Fitting an antibody to a winged helix-turn-helix protein

A small protein rich in charged side chains poses a chemical problem: its polar groups are already comfortable in water, so a binder must replace the water it displaces with suitable partners while finding nonpolar surface to bury. The target here is an ArnR1-like winged helix-turn-helix domain-containing protein from Thermocladium, possibly just one domain of it. The binder is an antibody Fv. All structures and outcomes are model predictions, and experiments might disagree.

Target sequence: MRDSKKKRSRIEIIADILKYLDNNGCSRPTRMSTALNLSYDKLMDYVKELAAKGMIETNIEGICITSRGLQFLREYIRWSSFAKSFGIDI

Starting antibody: VH: EVKLEESGGGLVQPGGSMKLSCVASGFSSSLDGVNWVRQSPEKGLDWVAEITELAGKLVTHYAESVKGRFTISRDDSKNSVYLQMNNLRPEDTGIYYCTPFSSALDYWGQGTLVTVSA VL: DVVMTQTPLSLPVSLGDQASISCRSSQSLSSSNGNYRLHWFLQKPGQSPKLLIYKVSNRDSGVPERFSGSGSGTDFTLKISRVEAEDLGVYFCSQKLVNPWTFGGGTKLEIK

This is the structural model for those sequences.
């Protein structure tokens, strides 16, 4: 029971956040929390971390992906798809 | 190199049904999700539908012109996405492409032709 | 829906010429963080569209430096500094900032 398929790693959660923002544009935390299946407090912990890394920013339009965040997402998707082609999930 | 391959197109009469498939193959063959975009002779490119997985849930959206008639679905066991098209109309005629859901990956399949004609 | 208007519809050039293609959106695509979702695609004869420029000015991998994108707000431009035969085809702009994803009508680049 310990390793449920519903439990995401940190990098998977980060990728989900960036993917949400890539698809939806600047977004409000409440909608993101529901869509990403994260508590508000957990989401805001990730937002703080990603903002400190310059991968997102917060402004009057909401939480927004930056060019640096999109670059990370692009490379993550490419690498995770490559790994999956060998049967390895990351 | 990743390849997306669409299939299932052909000739159908108005009011008919058709199911399109999108299969990823090659180096990076896992499908997260896709968009369907069609190219008509008269209207150019228009987006049709999208499916992706976000936080373990499938999320779908449809263009207003196809809502209620088209259904997009994903079969993880076959690494495939399908577009079920019902009650087809002549204005649905065009080449249907699948493309990765994320704008971080931007490659298109070769397309499959759908012709809706009496 | 956001309407994307391209001009010109047809652009005849000689090899080596500069080419400039305009794309105008019916509403602003700018955001305070520069998160523009305006992309340019090239569809060569008999092929599917391929990404050239994403987020206004960023060239996709393998795209030659003679391609450049610029613009903000509602007005965006794709420039080709020296047209080569492999550049022929139809160019599309698109936006994905505001759902639904919408495309310009296309600009056909052709040799006179």
């Amino acid at each position: 029971m310990r390793d449920s398929k519903k439990k995401r790693s940190r990098i998977e959660i980060i990728a989900d956040i960036l993917k949400y923002l890539d698809n939806n544009g600047c977004s409000r935390p409440t909608r993101m929390s529901t869509a990403l299946n994260l508590s508000y407090d957990k989401l805001m912990d990730y937002v703080k971390e990603l903002a400190a890394k310059g991968m997102i920013e917060t402004n009057i339009e909401g939480i927004c992906i930056t060019s640096r965040g999109l670059q990370f997402l692009r490379e993550y998707i490419r690498w995770s798809s490559f790994a999956k082609s060998f049967g390895i999930d990351i | 190199e990743v390849k997306l391959e669409e299939s299932g197109g052909g000739l159908v009469q108005p009011g008919g049904s058709m199911k399109l498939s999108c299969v990823a193959s090659g180096f990076s063959s896992s499908l997260d999700g896709v968009n369907w975009v069609r190219q008509s002779p008269e209207k150019g490119l228009d987006w049709v539908a999208e499916i992706t997985e976000l936080a373990g849930k499938l999320v779908t959206h449809y263009a207003e012109s196809v809502k209620g008639r088209f259904t997009i679905s994903r079969d993880d066991s076959k690494n495939s996405v399908y577009l079920q098209m019902n009650n087809l109309r002549p204005e649905d005629t065009g080449i249907y492409y699948c493309t990765p859901f994320s704008s971080a990956l931007d490659y298109w399949g070769q397309g499959t032709l759908v012709t809706v004609s009496a | 829906d956001v309407v994307m208007t391209q001009t010109p519809l047809s652009l005849p050039v000689s090899l080596g010429d500069q080419a400039s293609i305009s794309c105008r959106s019916s509403q602003s695509l700018s955001s305070s963080n520069g998160n523009y979702r305006l992309h340019w695609f090239l569809q060569k004869p008999g092929q599917s569209p391929k990404l050239l420029i994403y987020k206004v000015s960023n060239r996709d991998s393998g795209v030659p430096e003679r391609f450049s994108g610029s613009g903000s707000g509602t007005d965006f431009t794709l420039k080709i500094s020296r047209v080569e035969a492999e550049d022929l085809g139809v160019y599309f702009c698109s936006q994905k900032l505001v759902n639904p994803w919408t495309f310009g009508g296309g600009t056909k680049l052709e040799i006179k």

Numbering runs sequentially along each chain, without an antibody numbering scheme. Residues marked heavy or light belong to the antibody, and all others to the target. Each step edits the working design, the best so far, which initially has no reliably modelled position on the target.

The first step puts lysine in place of heavy Ala55 (CDR-H2), valine in place of heavy Ser103 (CDR-H3) and aspartate in place of light Asn35 (CDR-L1). None has established contacts. The combination is predicted to reduce affinity and is dropped. The antibody remains unplaced, so contacts offer no explanation.

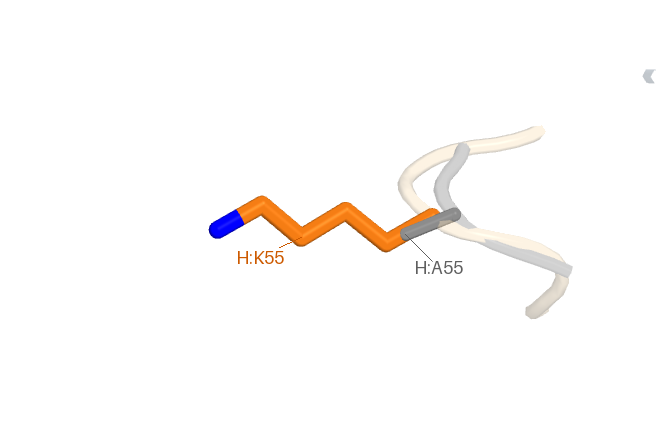
Lysine in place of heavy Ala55, with the old binder laid onto the new pose; close-ups show old side chains gray, new ones orange and target residues blue, though none is near enough here. Only one of the repeated predictions is pictured each time, with dashes for its possible hydrogen bonds; a bond that most other predictions lack is treated as absent in the text.

Step two tries arginine in place of heavy Ser30 (CDR-H1), isoleucine in place of heavy Ser103 and lysine in place of light Arg37 (CDR-L1), again without known partners. The modelled interaction loses strength, and the starting design stays. There is still no dependable pose to interpret.

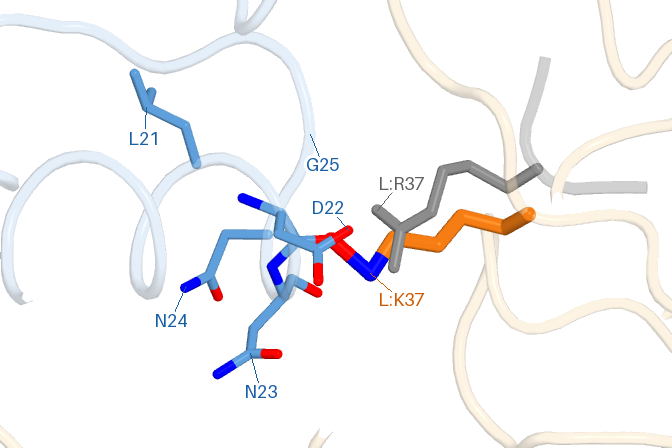
Lysine in place of light Arg37, beside target residues Leu21 through Gly25.

Step three puts arginine in place of heavy Gly56 (CDR-H2), which has no defined contacts. This leaves a far stronger predicted binder, which becomes the working design. The arginine forms a salt bridge with Glu12, hydrogen-bonds to the backbone of Asp3, Lys6 and Lys7, and packs against Arg2 and Arg8, despite Arg2's nearby positive charge. Its long reach and multiple hydrogen-bond donors probably supply an anchor that glycine cannot.

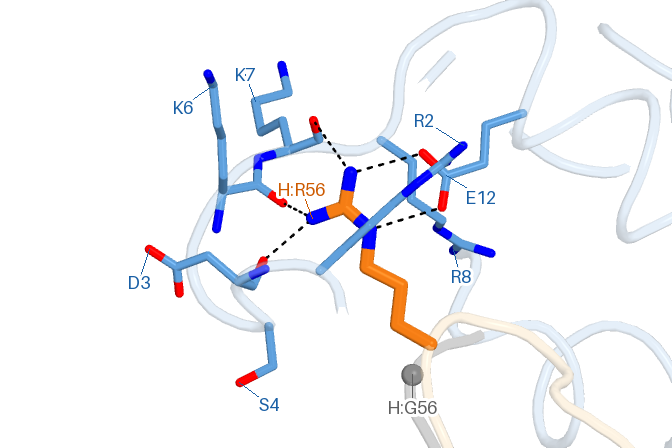
Arginine in place of heavy Gly56, with target Arg2, Asp3, Lys6, Lys7, Arg8 and Glu12.

Step four brings tyrosine in place of heavy Asp32 (CDR-H1), tryptophan in place of heavy Thr52 (CDR-H2) and serine in place of light Tyr36 (CDR-L1). The aspartate makes a salt bridge with Lys19, the threonine grazes Lys19, and the light tyrosine has no lasting contact. The set is predicted to enhance affinity, and all three edits are kept. Heavy Tyr32 now rests on Ile77 and heavy Trp52 on Asn23, while light Ser36 stays uninvolved. Surface buried by the rings may outweigh the lost salt bridge, though no single edit can take the credit.

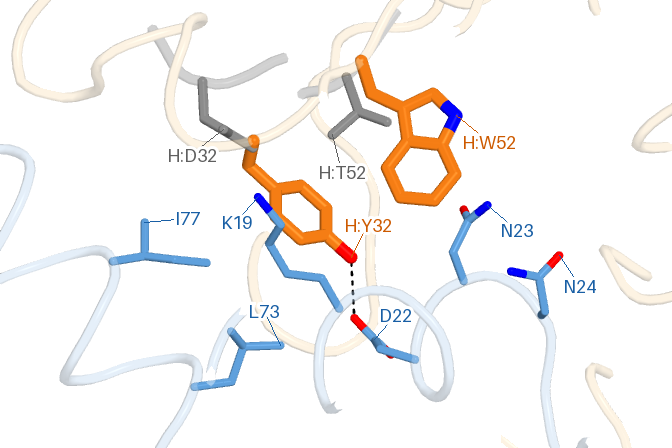
Tyrosine in place of heavy Asp32 and tryptophan in place of heavy Thr52, near target Lys19, Asn23 and Ile77.

Step five tries tyrosine in place of heavy Arg56, valine in place of heavy Ser102 and tyrosine in place of heavy Ala104. The arginine holds Lys6, Arg8 and Glu12; in CDR-H3, the serine hydrogen-bonds to Asp22 and the alanine lies against Leu73 and Arg74. The computed interaction loses a great deal of strength, and the edits are discarded. No reliable pose remains. Losing the arginine is a plausible cause, but the other edits may contribute.

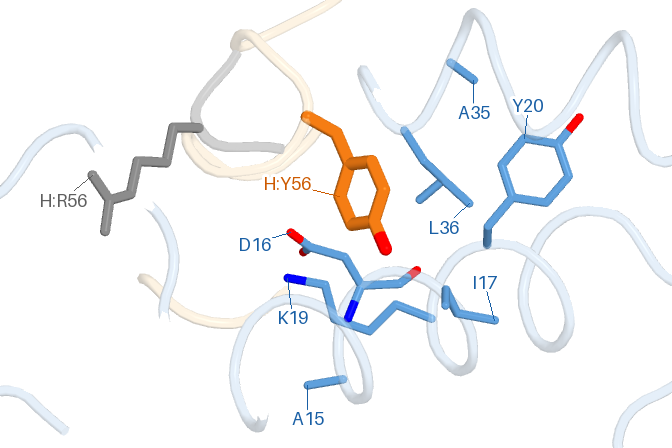
Tyrosine in place of heavy Arg56, laid onto the earlier design's pose, near target Asp16, Lys19, Tyr20 and Leu36.

Step six puts phenylalanine in place of heavy Tyr32, methionine in place of heavy Leu54 (CDR-H2) and proline in place of heavy Ala104. The tyrosine touches Ile77, the leucine Asp16, Tyr20, Ala35 and Leu36, and the alanine Leu73 and Arg74. The result is a much weaker predicted binder and is set aside. Phenylalanine keeps Ile77, methionine trades Ala35 for Lys19, and proline leaves Leu73 and only brushes Arg74. Proline may distort the loop, but these modest contact changes do not explain so large a loss.

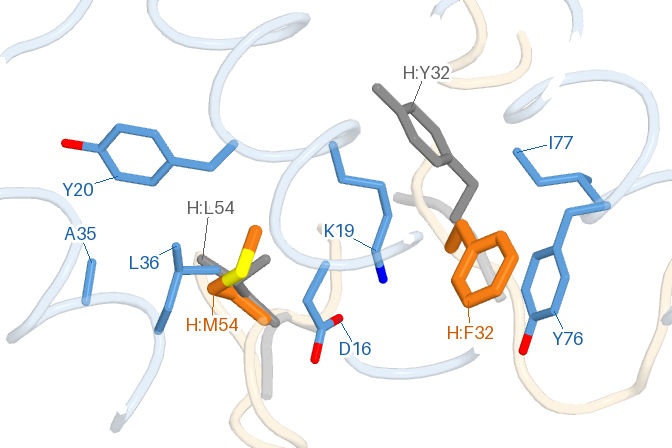
Methionine in place of heavy Leu54 and phenylalanine in place of heavy Tyr32, near target Tyr20, Ala35, Leu36 and Ile77.

Step seven tries aspartate in place of heavy Ser28 (CDR-H1), which hydrogen-bonds to Lys84 and, through its backbone, to Ser81. The edit is predicted to be roughly neutral for affinity, so serine stays. Aspartate hydrogen-bonds to Ser80, packs against Ser81 and Lys84, and forms a salt bridge with Lys84. The charge pair perhaps only repays the cost of shedding water.

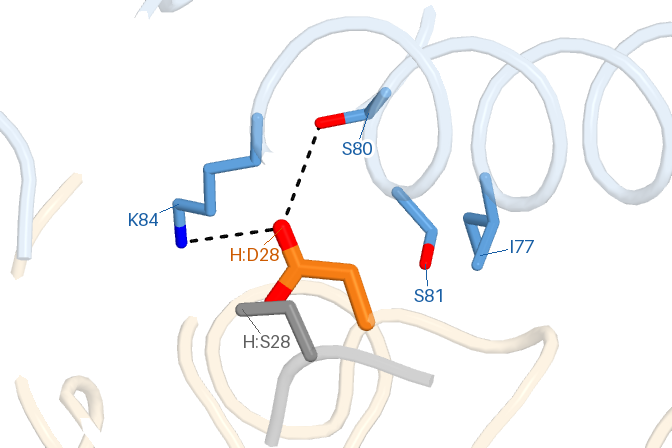
Aspartate in place of heavy Ser28, with target Ser80, Ser81 and Lys84.

Step eight puts histidine in place of heavy Arg56, the partner of Lys6, Arg8 and Glu12. The modelled interaction weakens sharply, and arginine stays. The antibody again lacks a trustworthy placement. Histidine is shorter and mostly uncharged, so it probably cannot bridge Glu12 and the Lys6 backbone.

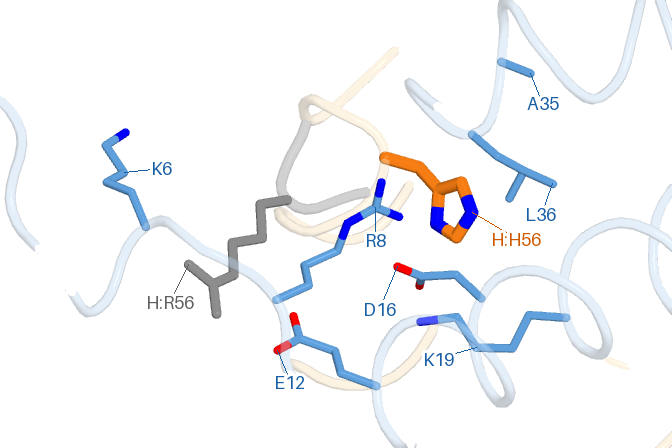
Histidine in place of heavy Arg56, laid onto the earlier design's pose, with target Lys6, Arg8 and Glu12.

Step nine combines proline in place of heavy Gly33 (CDR-H1), glutamate in place of heavy Ser103 and asparagine in place of light Asp60 (CDR-L2). The glycine has no steady partner, the serine hydrogen-bonds to Asp22, and the aspartate skims Arg74. Together they leave a stronger predicted binder, and all are carried forward. Proline packs on Asn23, while glutamate lies against Leu70 and hydrogen-bonds through its backbone to Arg74. The asparagine makes no lasting contact. Added packing and a stiffer CDR-H1 may outweigh the glutamate's closeness to the like-charged Asp22, though the contributions cannot be separated.

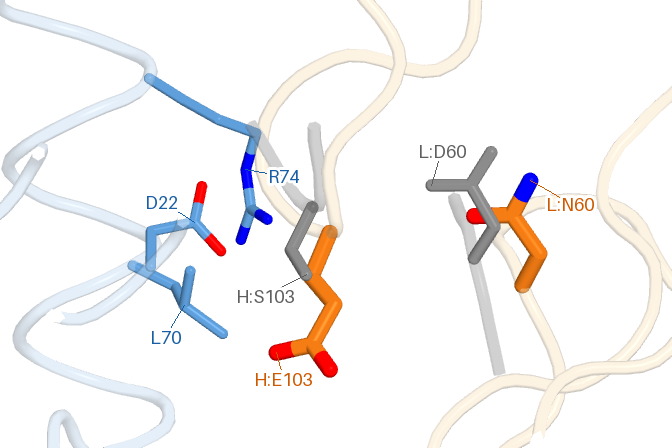
Glutamate in place of heavy Ser103 and asparagine in place of light Asp60, with target Asp22, Leu70 and Arg74.

Step ten returns to histidine in place of heavy Arg56, which still holds Lys6, Arg8 and Glu12. The edit is predicted to reduce affinity and is dropped. This time a pose survives: histidine packs on Arg8 and hydrogen-bonds to Glu12, but the salt bridge and the bond to Lys6 are gone. The updated interface may cushion the loss without replacing arginine's charge and reach.

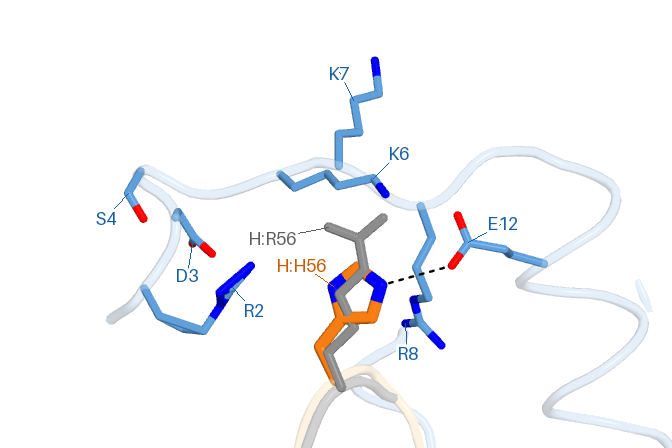
Histidine in place of heavy Arg56, among target Lys6, Arg8 and Glu12.

Step eleven puts aspartate in place of heavy Ser28, lysine in place of heavy Glu53 (CDR-H2) and glutamine in place of light Arg37. The serine contacts Ser81 and Lys84, the glutamate has no steady partner, and the arginine packs on Gly25 and hydrogen-bonds to the backbone of Asp22 and Asn23. The computed interaction loses strength, so the working design stands. Aspartate again pairs with Lys84, the new lysine finds no partner, and glutamine scarcely reaches Gly25. Since the aspartate alone was about neutral earlier, the arginine's lost hydrogen bonds are a reasonable suspect.

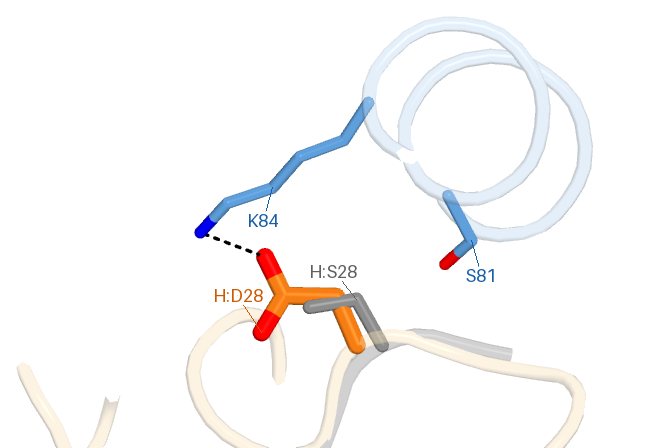
Aspartate in place of heavy Ser28, beside target Ser81 and Lys84.

Step twelve tries glutamate in place of heavy Tyr32, which now packs against Lys19, Asp22 and Ile77 and hydrogen-bonds to Asp22. This leaves a weaker predicted binder, and tyrosine stays. Glutamate retains only Ile77 and forms no salt bridge with Lys19. An acid seems a poor substitute for a ring lying between a hydrophobic residue and another acid.

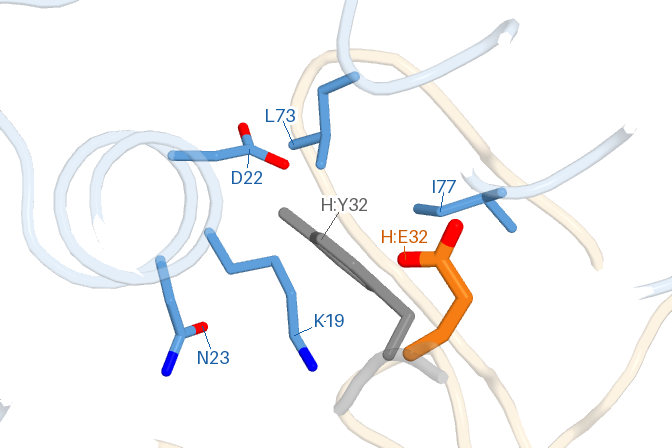
Glutamate in place of heavy Tyr32, with target Lys19, Asp22 and Ile77.

Step thirteen brings phenylalanine in place of heavy Leu54, aspartate in place of heavy Ala104 and leucine in place of light Ser31 (CDR-L1). The old leucine touches Asp16, Tyr20, Ala35 and Leu36, the alanine touches Leu73, and the serine hydrogen-bonds to Glu61. The set is predicted to reduce affinity greatly and is discarded. Phenylalanine adds Lys19 to the old contacts, aspartate trades Leu73 for Arg74, and the new leucine packs on Cys26 and Glu61 without the hydrogen bond. Crowding, a charge near Leu73 or the missing bond could each contribute.

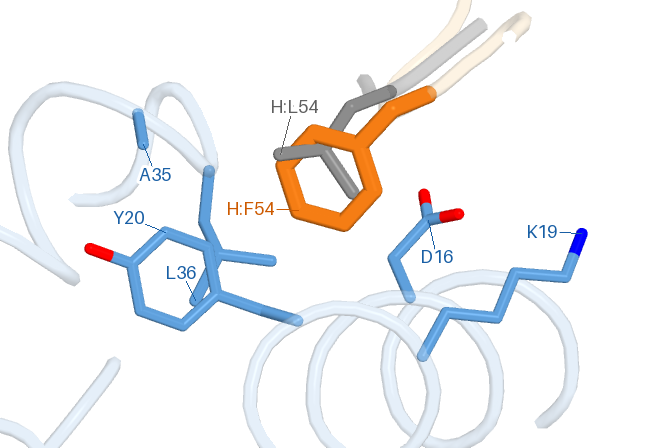
Phenylalanine in place of heavy Leu54, with target Asp16, Lys19, Tyr20, Ala35 and Leu36.

Step fourteen puts serine in place of light Asn33 (CDR-L1), which only grazes Glu57, Asn59 and Glu61. The modelled interaction keeps about the same strength, and asparagine stays. Serine hydrogen-bonds to Asn59, but such a bond at the interface's edge probably offers little over one to water.

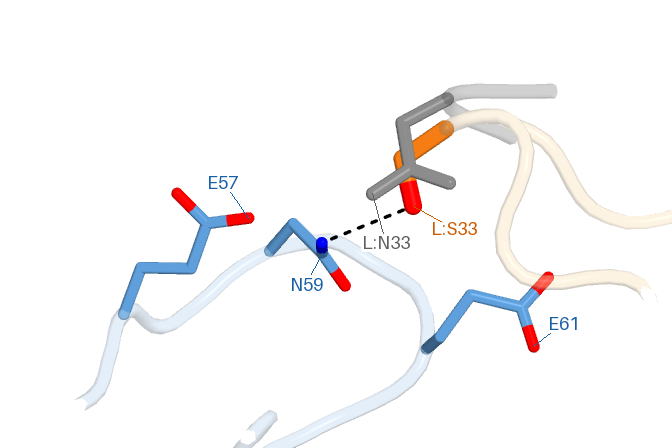
Serine in place of light Asn33, near target Glu57, Asn59 and Glu61.

Step fifteen tries phenylalanine in place of heavy Tyr32, glycine in place of light Ser31 and glutamine in place of light Arg37. The old residues hydrogen-bond, respectively, to Asp22, to Glu61, and to the backbone of Asp22 and Asn23. The edits leave a weaker predicted binder and are dropped. Phenylalanine packs on Lys19, Leu73 and Ile77, glycine loses hold of Glu61, and glutamine retains only Gly25. All three positions give up their hydrogen bonds, a likely shared cause.

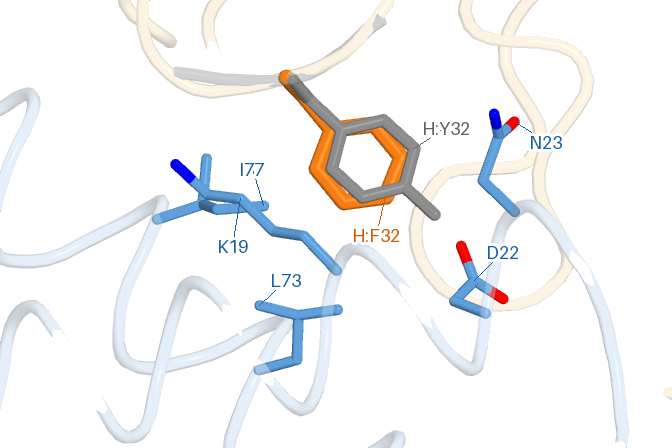
Phenylalanine in place of heavy Tyr32, with target Lys19, Asp22, Leu73 and Ile77.

The best design overall comes from step nine, with a confidently modelled interface and far stronger predicted binding than the start. Its accumulated edits give heavy Tyr32, Pro33, Trp52, Arg56 and Glu103, and light Ser36 and Asn60.

Final antibody: VH: EVKLEESGGGLVQPGGSMKLSCVASGFSSSLYPVNWVRQSPEKGLDWVAEIWELARKLVTHYAESVKGRFTISRDDSKNSVYLQMNNLRPEDTGIYYCTPFSEALDYWGQGTLVTVSA VL: DVVMTQTPLSLPVSLGDQASISCRSSQSLSSSNGNSRLHWFLQKPGQSPKLLIYKVSNRNSGVPERFSGSGSGTDFTLKISRVEAEDLGVYFCSQKLVNPWTFGGGTKLEIK

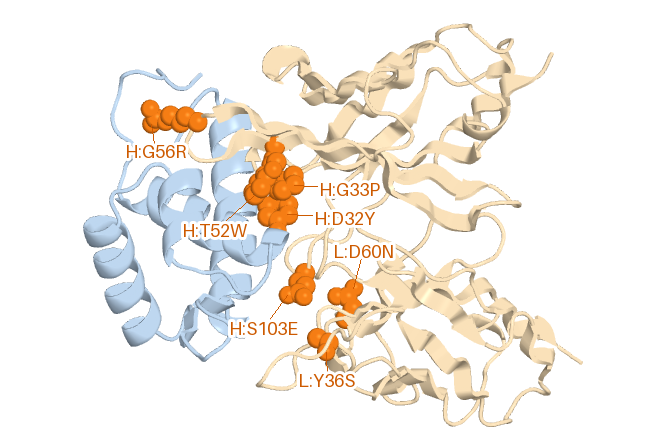
The whole final complex, with the target pale blue, the binder pale orange and side chains that differ from the start as orange spheres.

The predictions most clearly favor arginine at heavy 56, reaching Glu12 and the Lys6 backbone, and tyrosine at heavy 32, covering Lys19 and Ile77 while bonding to Asp22. Histidine at the former and glutamate at the latter are the substitutions most clearly to avoid.

With less certainty, since the evidence comes from combined edits, they favor heavy Trp52 and Pro33 against Asn23, heavy Leu54 against Tyr20, Ala35 and Leu36, and a small nonpolar side chain at heavy 104 beside Leu73. They also favor keeping hydrogen-bond donors: heavy Ser102 for Asp22, light Arg37 for the backbone of Asp22 and Asn23, and light Ser31 for Glu61. An added salt bridge to Lys84 or hydrogen bond to Asn59 brings no clear predicted gain.